# Pairing with two exposed strands on a phosphopantetheinyl transferase domain, variant by variant

The chemical problem here is a mixed surface. Two strands of the target offer backbone groups that a binder can pair with, but their side chains alternate between greasy and charged. A binder has to satisfy the backbone, cover the hydrophobic patches and give each charge a suitable neighbour, all at once.

The target is a 4'-phosphopantetheinyl transferase domain-containing protein from Oscillospiraceae, possibly one domain of it. Enzymes of this family attach the phosphopantetheine arm of coenzyme A to carrier proteins. Nothing below was tested at the bench: the structures and the effects on binding are all a model's predictions.

Target sequence: MSHSGGLALCGAGEAPLGVDVEVLRPRRPGLARYVCSEAESAWLERQGGDWGAFYTLWTLKEARVKCTGEGLRRPPRDIAVPLLRPGETGELDGLVFSAFSGETWRAAACCPTPQGPVELFVRNS

The binder is a 70-residue minibinder.

Starting design: DPLDVRRIDIDIDKNGIATVSLFDKDGKLLAEESVLLKGRELLVLRFRDKDGNEQEVAINLFFPPPSDQQ

Here is the predicted structure of the unmutated complex.
């Protein structure tokens, strides 16, 4: 009775696009441990340990889930994403990912690779 | 076929209203929606693609008000 079938809904006659935009906030340390694989945790440590890199990974995973629906019943640490810094793009599993940042926020977008990456701009006015 | 959306603009004003605009490769506005940010918001933008098919794009915004920093 699995709902990894969110994948089927995303593919039913529409071109899926997942986007996640989040304000930076310190979180409890256990969150990073539950969200990140061992390799992702090691990478985060190399990035200097602030929450910016964590939110980049988190938004990439959220964007993937919204694009494909695959994460409804999977632990976040099992949701593979490329290890990106803001401003970078990467491809994984037939998907293209883009990471974005501002001083107080992080964002990511995910769509099927043939679509190409999207651009995202956020303005606080 | 291909997704028409190539650019996403998000404008957040001082009252916490986010306006999300979707544009195609030529800069044509495909859809625009606004929401008052109360924390986690899901916006669903609908537009017709170049083939006339209705499309939906879902965008999550997690921009809680500054007073929610506790």

In the starting model, binder strand 1 (R6 to I12) pairs with target residues E119 to S125, and binder strand 5 (around V57 to F62) runs along V19 to V23. L3 and V5 sit near L17, while F63 and P64 reach V21, V23 and W105.

## 1. A58S and I59V

This variant made two neighbouring mutations in strand 5, A58S and I59V, and predicted binding was stronger. A58 had only grazed the target's L17 and V19; S58 formed a backbone-to-backbone hydrogen bond with V19. V59 still covered V19, as I59 had, with a smaller side chain. The extra pairing may have helped, but the two mutations were never separated. Both were carried forward into the current lead.

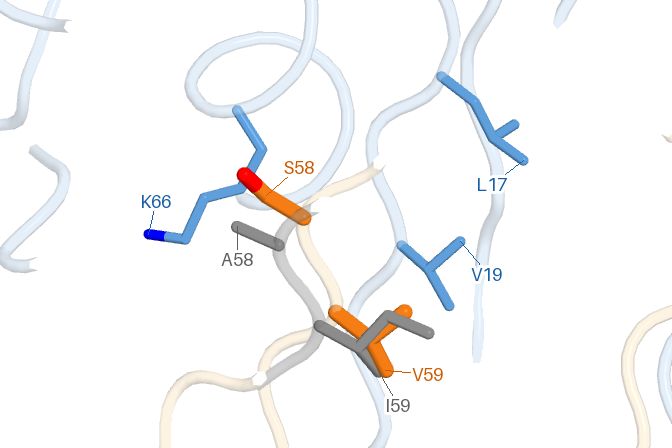
Close-up of A58S and I59V near target residues L17, V19 and K66, with the old side chains gray, the new ones orange and the target's residues blue. Only one of the repeated predictions is pictured each time, with dashes for its possible hydrogen bonds; a bond that most other predictions lack is treated as absent in the text.

## 2. R40E and V57Y

Next came R40E in a loop and V57Y in strand 5. Predicted binding was far weaker, and the current lead stayed. R40 had made a salt bridge with the target's E22, and V57 had covered L17. The model gave no trustworthy placement for the variant, so its new contacts can't be read. An acid at 40 would probably repel E22, though the bulkier Y57 could be equally to blame.

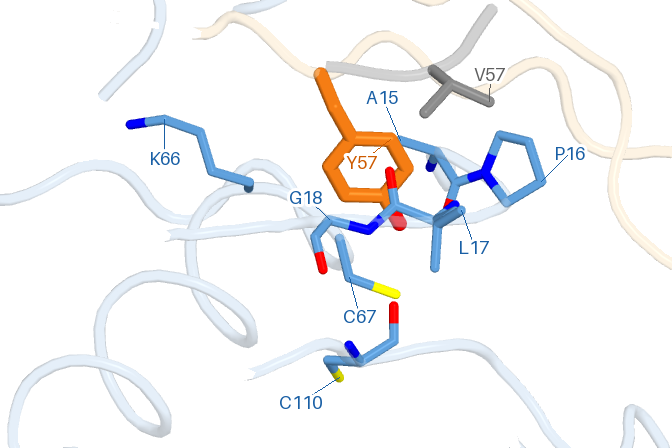
Close-up of V57Y, the variant laid onto the earlier design's pose, with target residues including P16, L17 and K66.

## 3. I10T and R40K

I10T in the middle of strand 1 was combined with R40K, and the variant was predicted to bind far more weakly, so neither mutation was kept. T10 held the backbone pairing with the target's F121 and R123 and still touched V122. K40 kept the positive charge but lost the salt bridge with E22. Threonine is smaller and more polar than isoleucine, which may suit V122 less well.

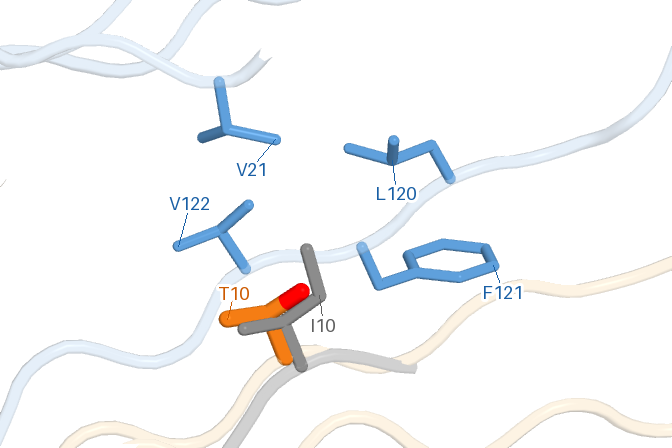
Close-up of I10T, with target residues V21, L120, F121 and V122.

## 4. I8H and P66W

This variant carried I8H in strand 1 and P66W in the loop after strand 5. The prediction was much weaker binding, and the current lead was unchanged. I8 had paired with the backbone of E119 and F121 while its side chain covered the target's L120; P66 had no lasting contact to lose. The modelled complex was too uncertain to show what replaced them. Histidine is more polar than isoleucine, a likely poor match for L120.

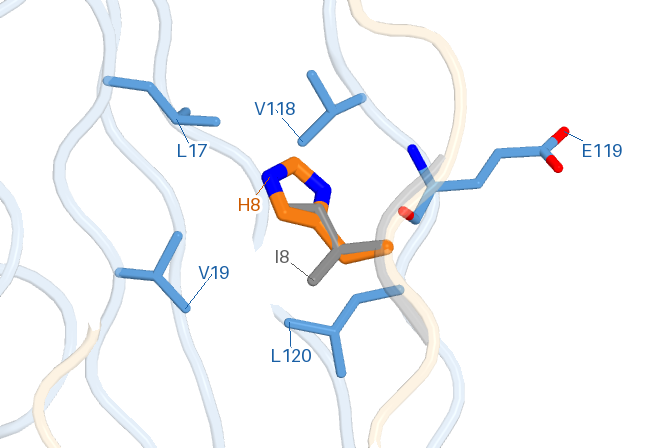
Close-up of I8H, the variant laid onto the earlier design's pose, with target residues including L17, V19, E119 and L120.

## 5. L3E and K14Q

Two loop mutations, L3E and K14Q, came next; predicted binding was weaker, and both were dropped. L3 had rested on the target's P16, L17 and Q115, and E3 held none of them. Position 14 grazed S125 before and after. I8 picked up a contact with L17, evidently not enough to compensate. A charged side chain probably has little to gain beside P16 and L17.

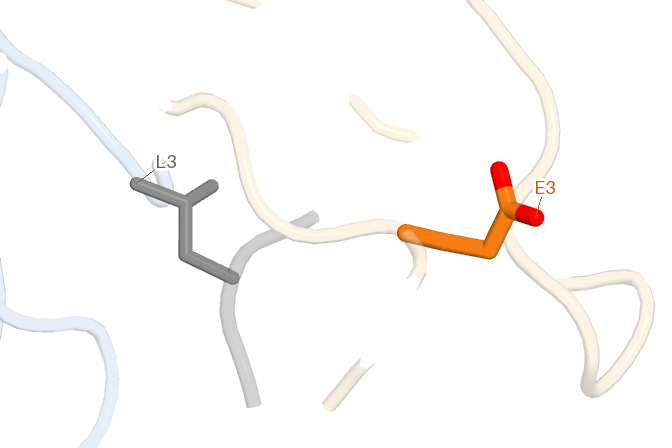
Close-up of L3E, the old binder laid onto the new pose, with no target residue close enough to be drawn.

## 6. D1Q and E56Q

Here two acids became their neutral amides, D1Q in the first loop and E56Q in strand 5. Predicted binding was essentially unchanged, and the current lead stayed. Q1 lost a slight contact with the target's Q115. Q56 spread its light contacts from P16 alone to E14, A15, P16 and L17, and I8 reached V118. These are small, peripheral changes, which fits the flat result.

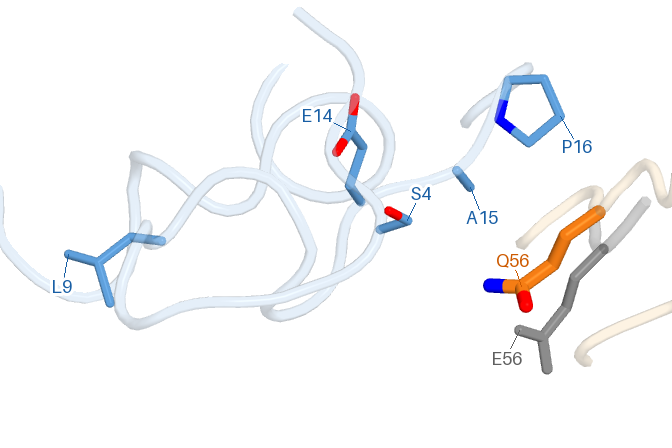
Close-up of E56Q, with target residues including E14, A15 and P16.

## 7. R6K and S58F

R6K in strand 1 was paired with S58F in strand 5, and predicted binding came out about level; neither was adopted. K6 kept the backbone pairing with the target's E119, and its side chain added a hydrogen bond to the backbone of Q115. F58 kept the pairing with V19 and lay against K66. V5 and I8 also gained contacts, with Q115 and L17. Why these additions brought no benefit isn't clear from the contacts.

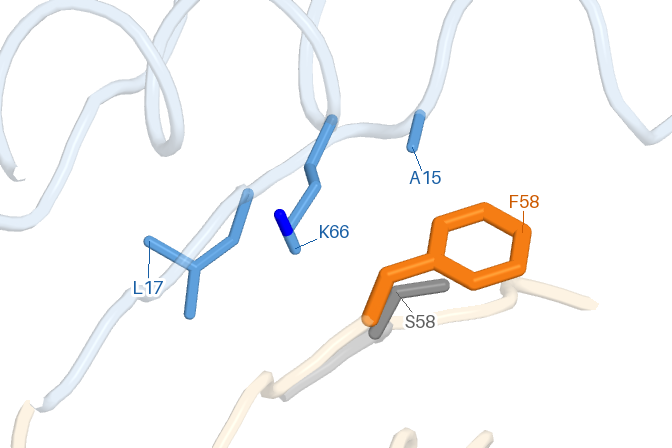
Close-up of S58F, with target residues A15, L17 and K66.

## 8. R6I and I10V

Both mutations, R6I and I10V, fell in strand 1. Predicted binding was far weaker, so the current lead kept R6 and I10. The listed contacts barely explain this: I6 still paired with the target's E119, V10 still paired with F121 and R123 and touched V122, and R40 even gained a salt bridge with D20. Valine is slightly smaller than isoleucine, so a less complete fill is possible, but that is a guess.

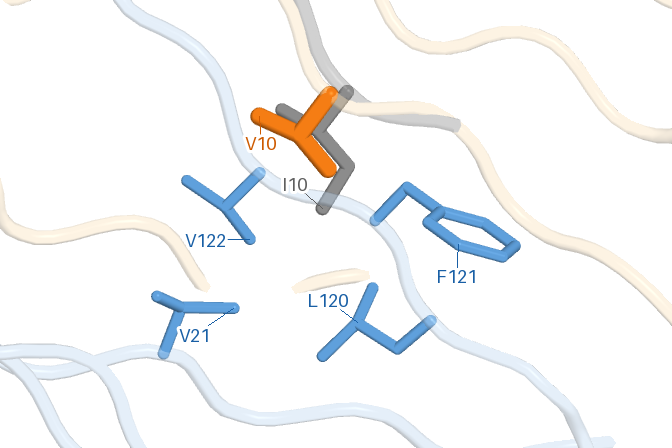
Close-up of I10V, with target residues V21, L120, F121 and V122.

## 9. P2S and R6S

P2S and R6S changed the start of the binder, and the model predicted much weaker binding; neither was carried on. P2 had covered the target's P114 and Q115, whereas S2 held no steady contact. S6 kept its backbone pairing with E119. The whole binder also shifted, and I8 lost L120 while F62 lost E22. Losing proline's nonpolar surface may have contributed, but R6S can't be ruled out.

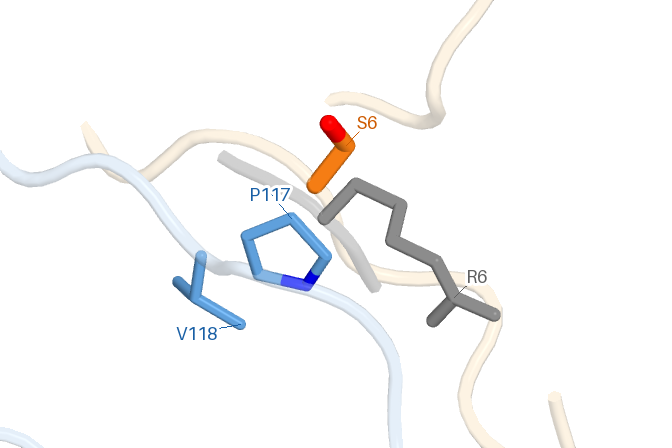
Close-up of R6S, with target residues P117 and V118.

## 10. I12N, E56A and V59S

This variant combined I12N at the end of strand 1 with E56A and V59S in strand 5. Predicted binding was far weaker, leaving the current lead in place. I12 had paired with the backbone of the target's R123 and S125, V59 had covered V19, and E56 had only grazed P16. No reliable placement came back. Serine is a poor hydrophobic partner for V19, a plausible part of the loss, but three mutations share it.

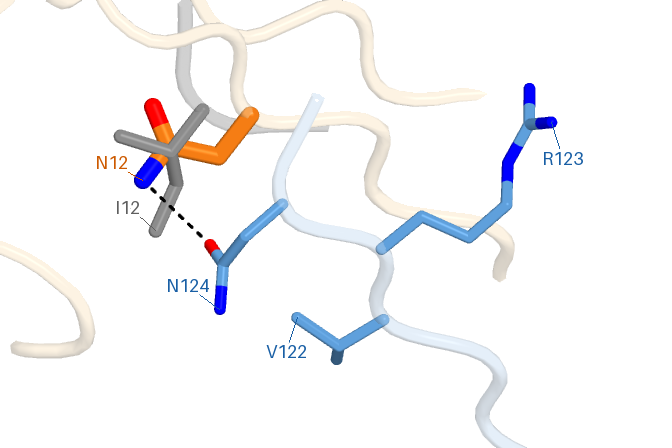
Close-up of I12N, with target residues V122, R123 and N124.

## 11. D9L, F62N and F63Y

Three mutations arrived together: D9L in strand 1, F62N in strand 5 and F63Y just after it. Predicted binding was stronger, and all three joined the current lead. D9 had only brushed the target's F121; L9 lay against F121 and R123. N62 kept the backbone pairing with V21 and V23 and added a hydrogen bond to E22. Y63 stayed on V23 and W105, gave up V21 and gained a hydrogen bond to N124. The new polar and greasy contacts each match their neighbours, but the gain can't be divided among them.

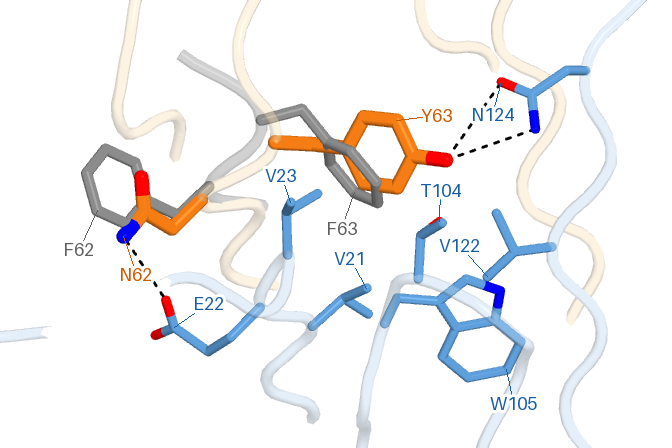
Close-up of F62N and F63Y, with target residues including V21, E22, V23, W105 and N124.

## 12. L3V, R40L and Q55R

Against this updated lead, L3V, R40L and Q55R left predicted binding about the same, and none was kept. V3 still touched the target's Q115 but lost P16. L40 gave up the salt bridge with E22. R55 exchanged P16 for A15 and a hydrogen bond to Q115. That new bond may have offset the losses.

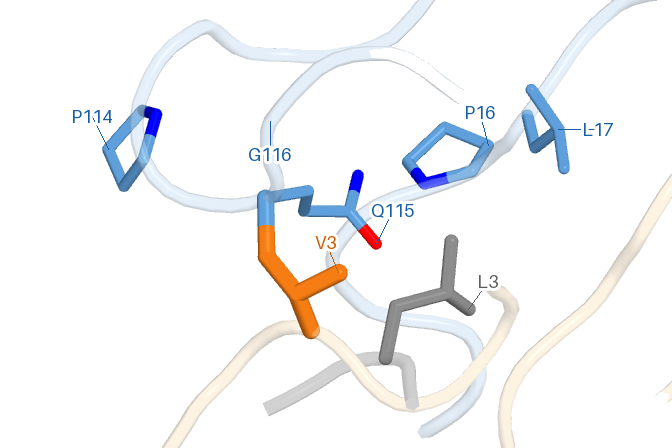
Close-up of L3V, with target residues including P16, L17 and Q115.

## 13. L9A and N62E

L9A and N62E altered two positions introduced with the current lead. Predicted binding was far weaker, and L9 and N62 were retained. L9 had covered the target's F121 and R123, and N62 had a hydrogen bond to E22. The variant's modelled placement was unreliable. A negative E62 would likely repel E22, although the loss of leucine's bulk at 9 may matter as much.

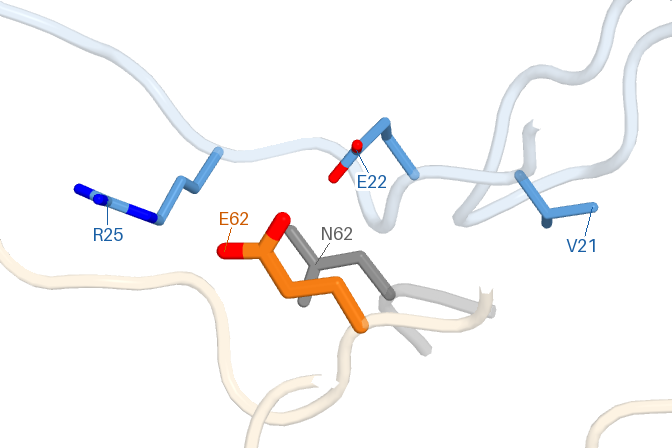
Close-up of N62E, with target residues V21, E22 and R25.

## 14. D1E and Y63R

With D1E and Y63R, predicted binding was much weaker, so the current lead stood. D1 had only grazed the target's Q115, and D1E keeps the charge. Y63 had rested on V23 and W105 and bonded to N124. The model could not settle on a placement for the variant. Arginine lacks the aromatic ring that sat against W105, a likely though unisolated cause.

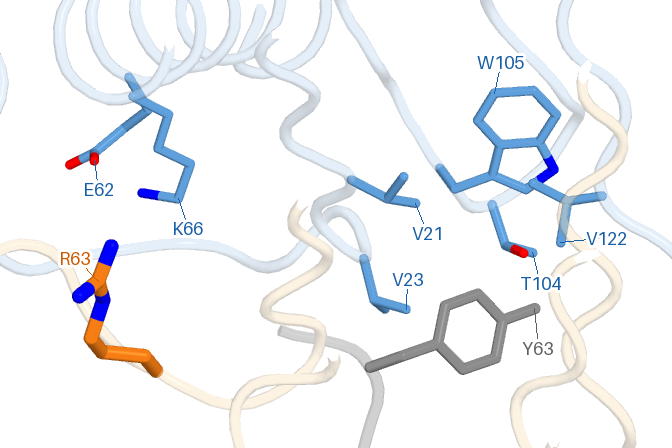
Close-up of Y63R, the variant laid onto the earlier design's pose, with target residues including V21, V23 and W105.

## 15. R6K and N62F

R6K returned, this time with N62F, and predicted binding did not noticeably change; the current lead kept R6 and N62. K6 again added a side-chain hydrogen bond to the backbone of the target's Q115. F62 lost the hydrogen bond to E22 but kept the backbone pairing and touched V23 as well as E22. L3 gained a backbone hydrogen bond to Q115. Gains and losses may simply have balanced.

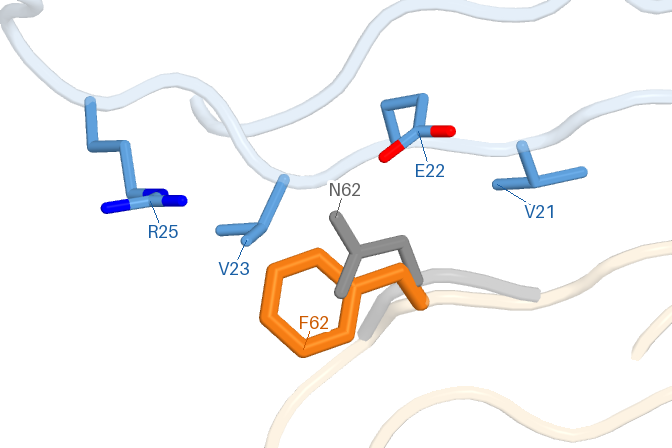
Close-up of N62F, with target residues V21, E22, V23 and R25.

## 16. L3F, K14N and E56L

This variant carried L3F, K14N and E56L. Predicted binding held about level, and none was adopted. F3 kept the target's P16 and Q115, reached P112 and made a backbone hydrogen bond to Q115. N14 still only grazed S125. L56 settled on E14 and A15, where E56 had made slight contact with A15 and P16. The added contacts look favorable, and nothing in them explains the lack of a gain.

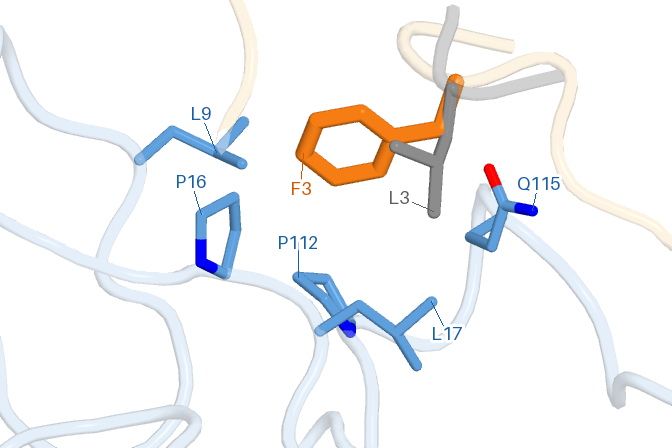
Close-up of L3F, with target residues including P16, P112 and Q115.

## 17. R6K, I10L and E56D

R6K, I10L and E56D together gave far weaker predicted binding, and the current lead was unchanged. K6 made its usual bond to the backbone of the target's Q115. L10 kept the strand pairing and touched V21 as well as V122. D56 lost its slight contacts, and the binder shifted. Leucine's different shape may fit poorly at 10, but the contacts alone don't show it.

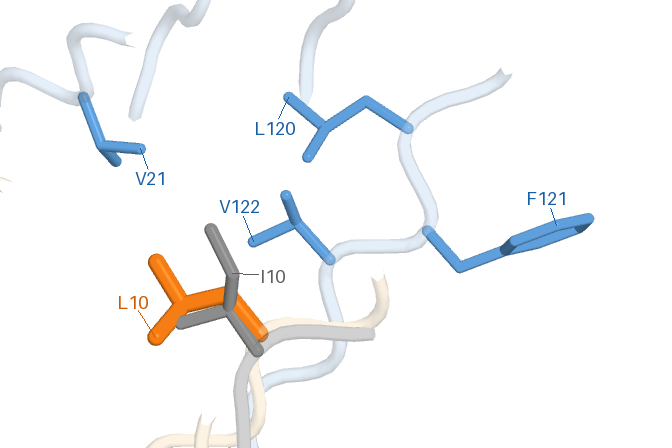
Close-up of I10L, with target residues V21, L120, F121 and V122.

## 18. L3Y and N60Y

L3Y and N60Y each brought in a tyrosine, and predicted binding was weaker; L3 and N60 stayed. Y3 kept the target's Q115 but lost P16. Y60 held the backbone pairing with V19 and V21 and the contact with K66, but lost its contact with D20, including a hydrogen bond. That lost polar partner is a reasonable suspect, with Y3 a second one.

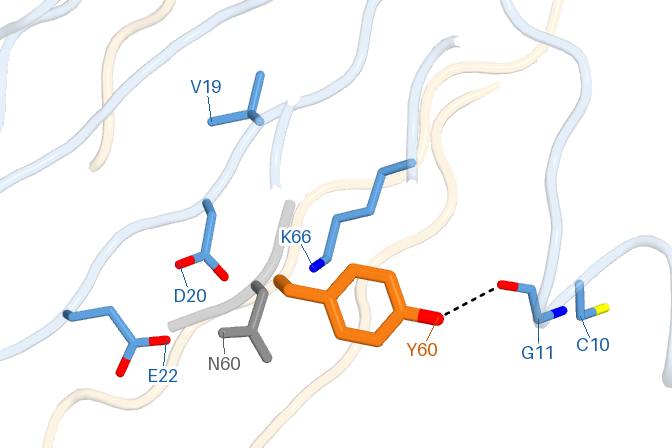
Close-up of N60Y, with target residues including V19, D20, E22 and K66.

## 19. R7D and L9E

R7D and L9E put two acids into strand 1, and predicted binding was weaker, so neither was kept. R7 had made a salt bridge with the target's E119 and covered F121; D7 only skimmed both. E9 exchanged its contacts with F121 and R123 for a salt bridge with R123. L3 gained a backbone hydrogen bond to Q115, and R40 a salt bridge with the target's E62. An acid beside E119 is probably unfavorable, which those gains did not offset.

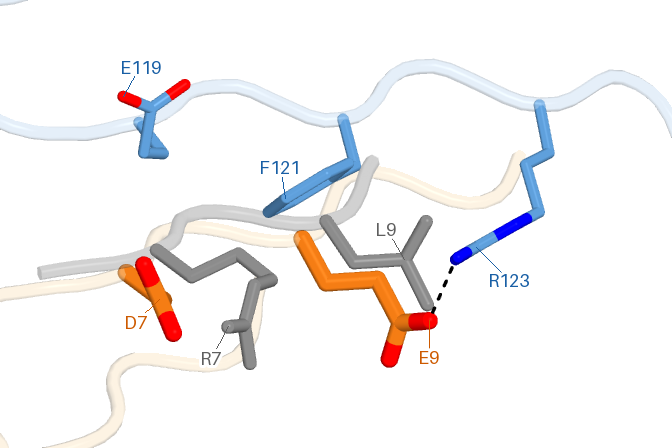
Close-up of R7D and L9E, with target residues E119, F121 and R123.

## The best design and what this target wants

The overall best is the lead from variant 11, carrying A58S, I59V, D9L, F62N and F63Y. Its predicted binding is far stronger than the starting design's.

Best design: DPLDVRRILIDIDKNGIATVSLFDKDGKLLAEESVLLKGRELLVLRFRDKDGNEQEVSVNLNYPPPSDQQ

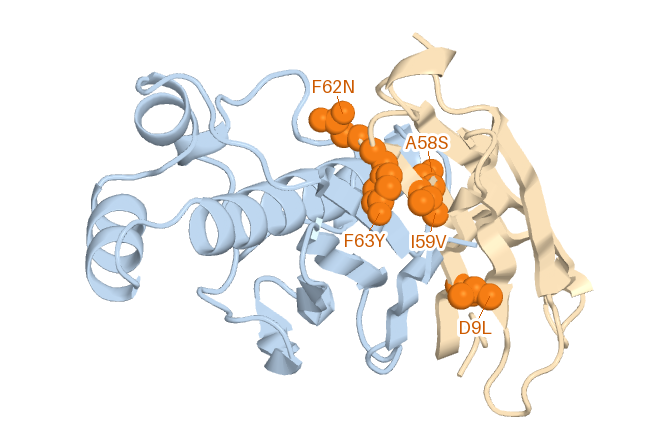
The whole complex, with the target pale blue, the binder pale orange and the side chains that differ from the start shown as orange spheres.

The predictions favor a binder that pairs along both target strands, through R6, I8, I10 and I12 on one side and S58, N60 and N62 on the other. Pairing alone was not enough: several much weaker variants kept it.

In strand 1, keep isoleucine at 10. Threonine, valine and leucine all came with large losses, though always beside other mutations. Hydrophobic residues also look right at 8 and 12, on thinner evidence. At 9, leucine suits F121 and R123; alanine and glutamate both appeared in weaker variants. Position 7 favors a positive charge facing E119. At 6, lysine was tolerated twice, while its one bad result came alongside I10L and E56D.

In strand 5, valine at 59 suits V19. Asparagine at 60 can bond to D20. Position 62 accepts asparagine or phenylalanine, but glutamate facing E22 is a risk. Position 58 tolerated phenylalanine as well as serine. Tyrosine at 63 suits W105 and N124, and arginine there looks unwise.

At the edges, position 3 wants a hydrophobic side chain: valine and phenylalanine held level, while glutamate did not. The salt bridge from R40 to E22 seems dispensable, since R40L cost nothing overall, but an acid there is best avoided. Positions 1, 14 and 56 offer little leverage.

Above all, avoid placing acids against E22 or E119, or polar groups against V19 and L120. Most mutations were tried in company, so these are leanings to test one at a time.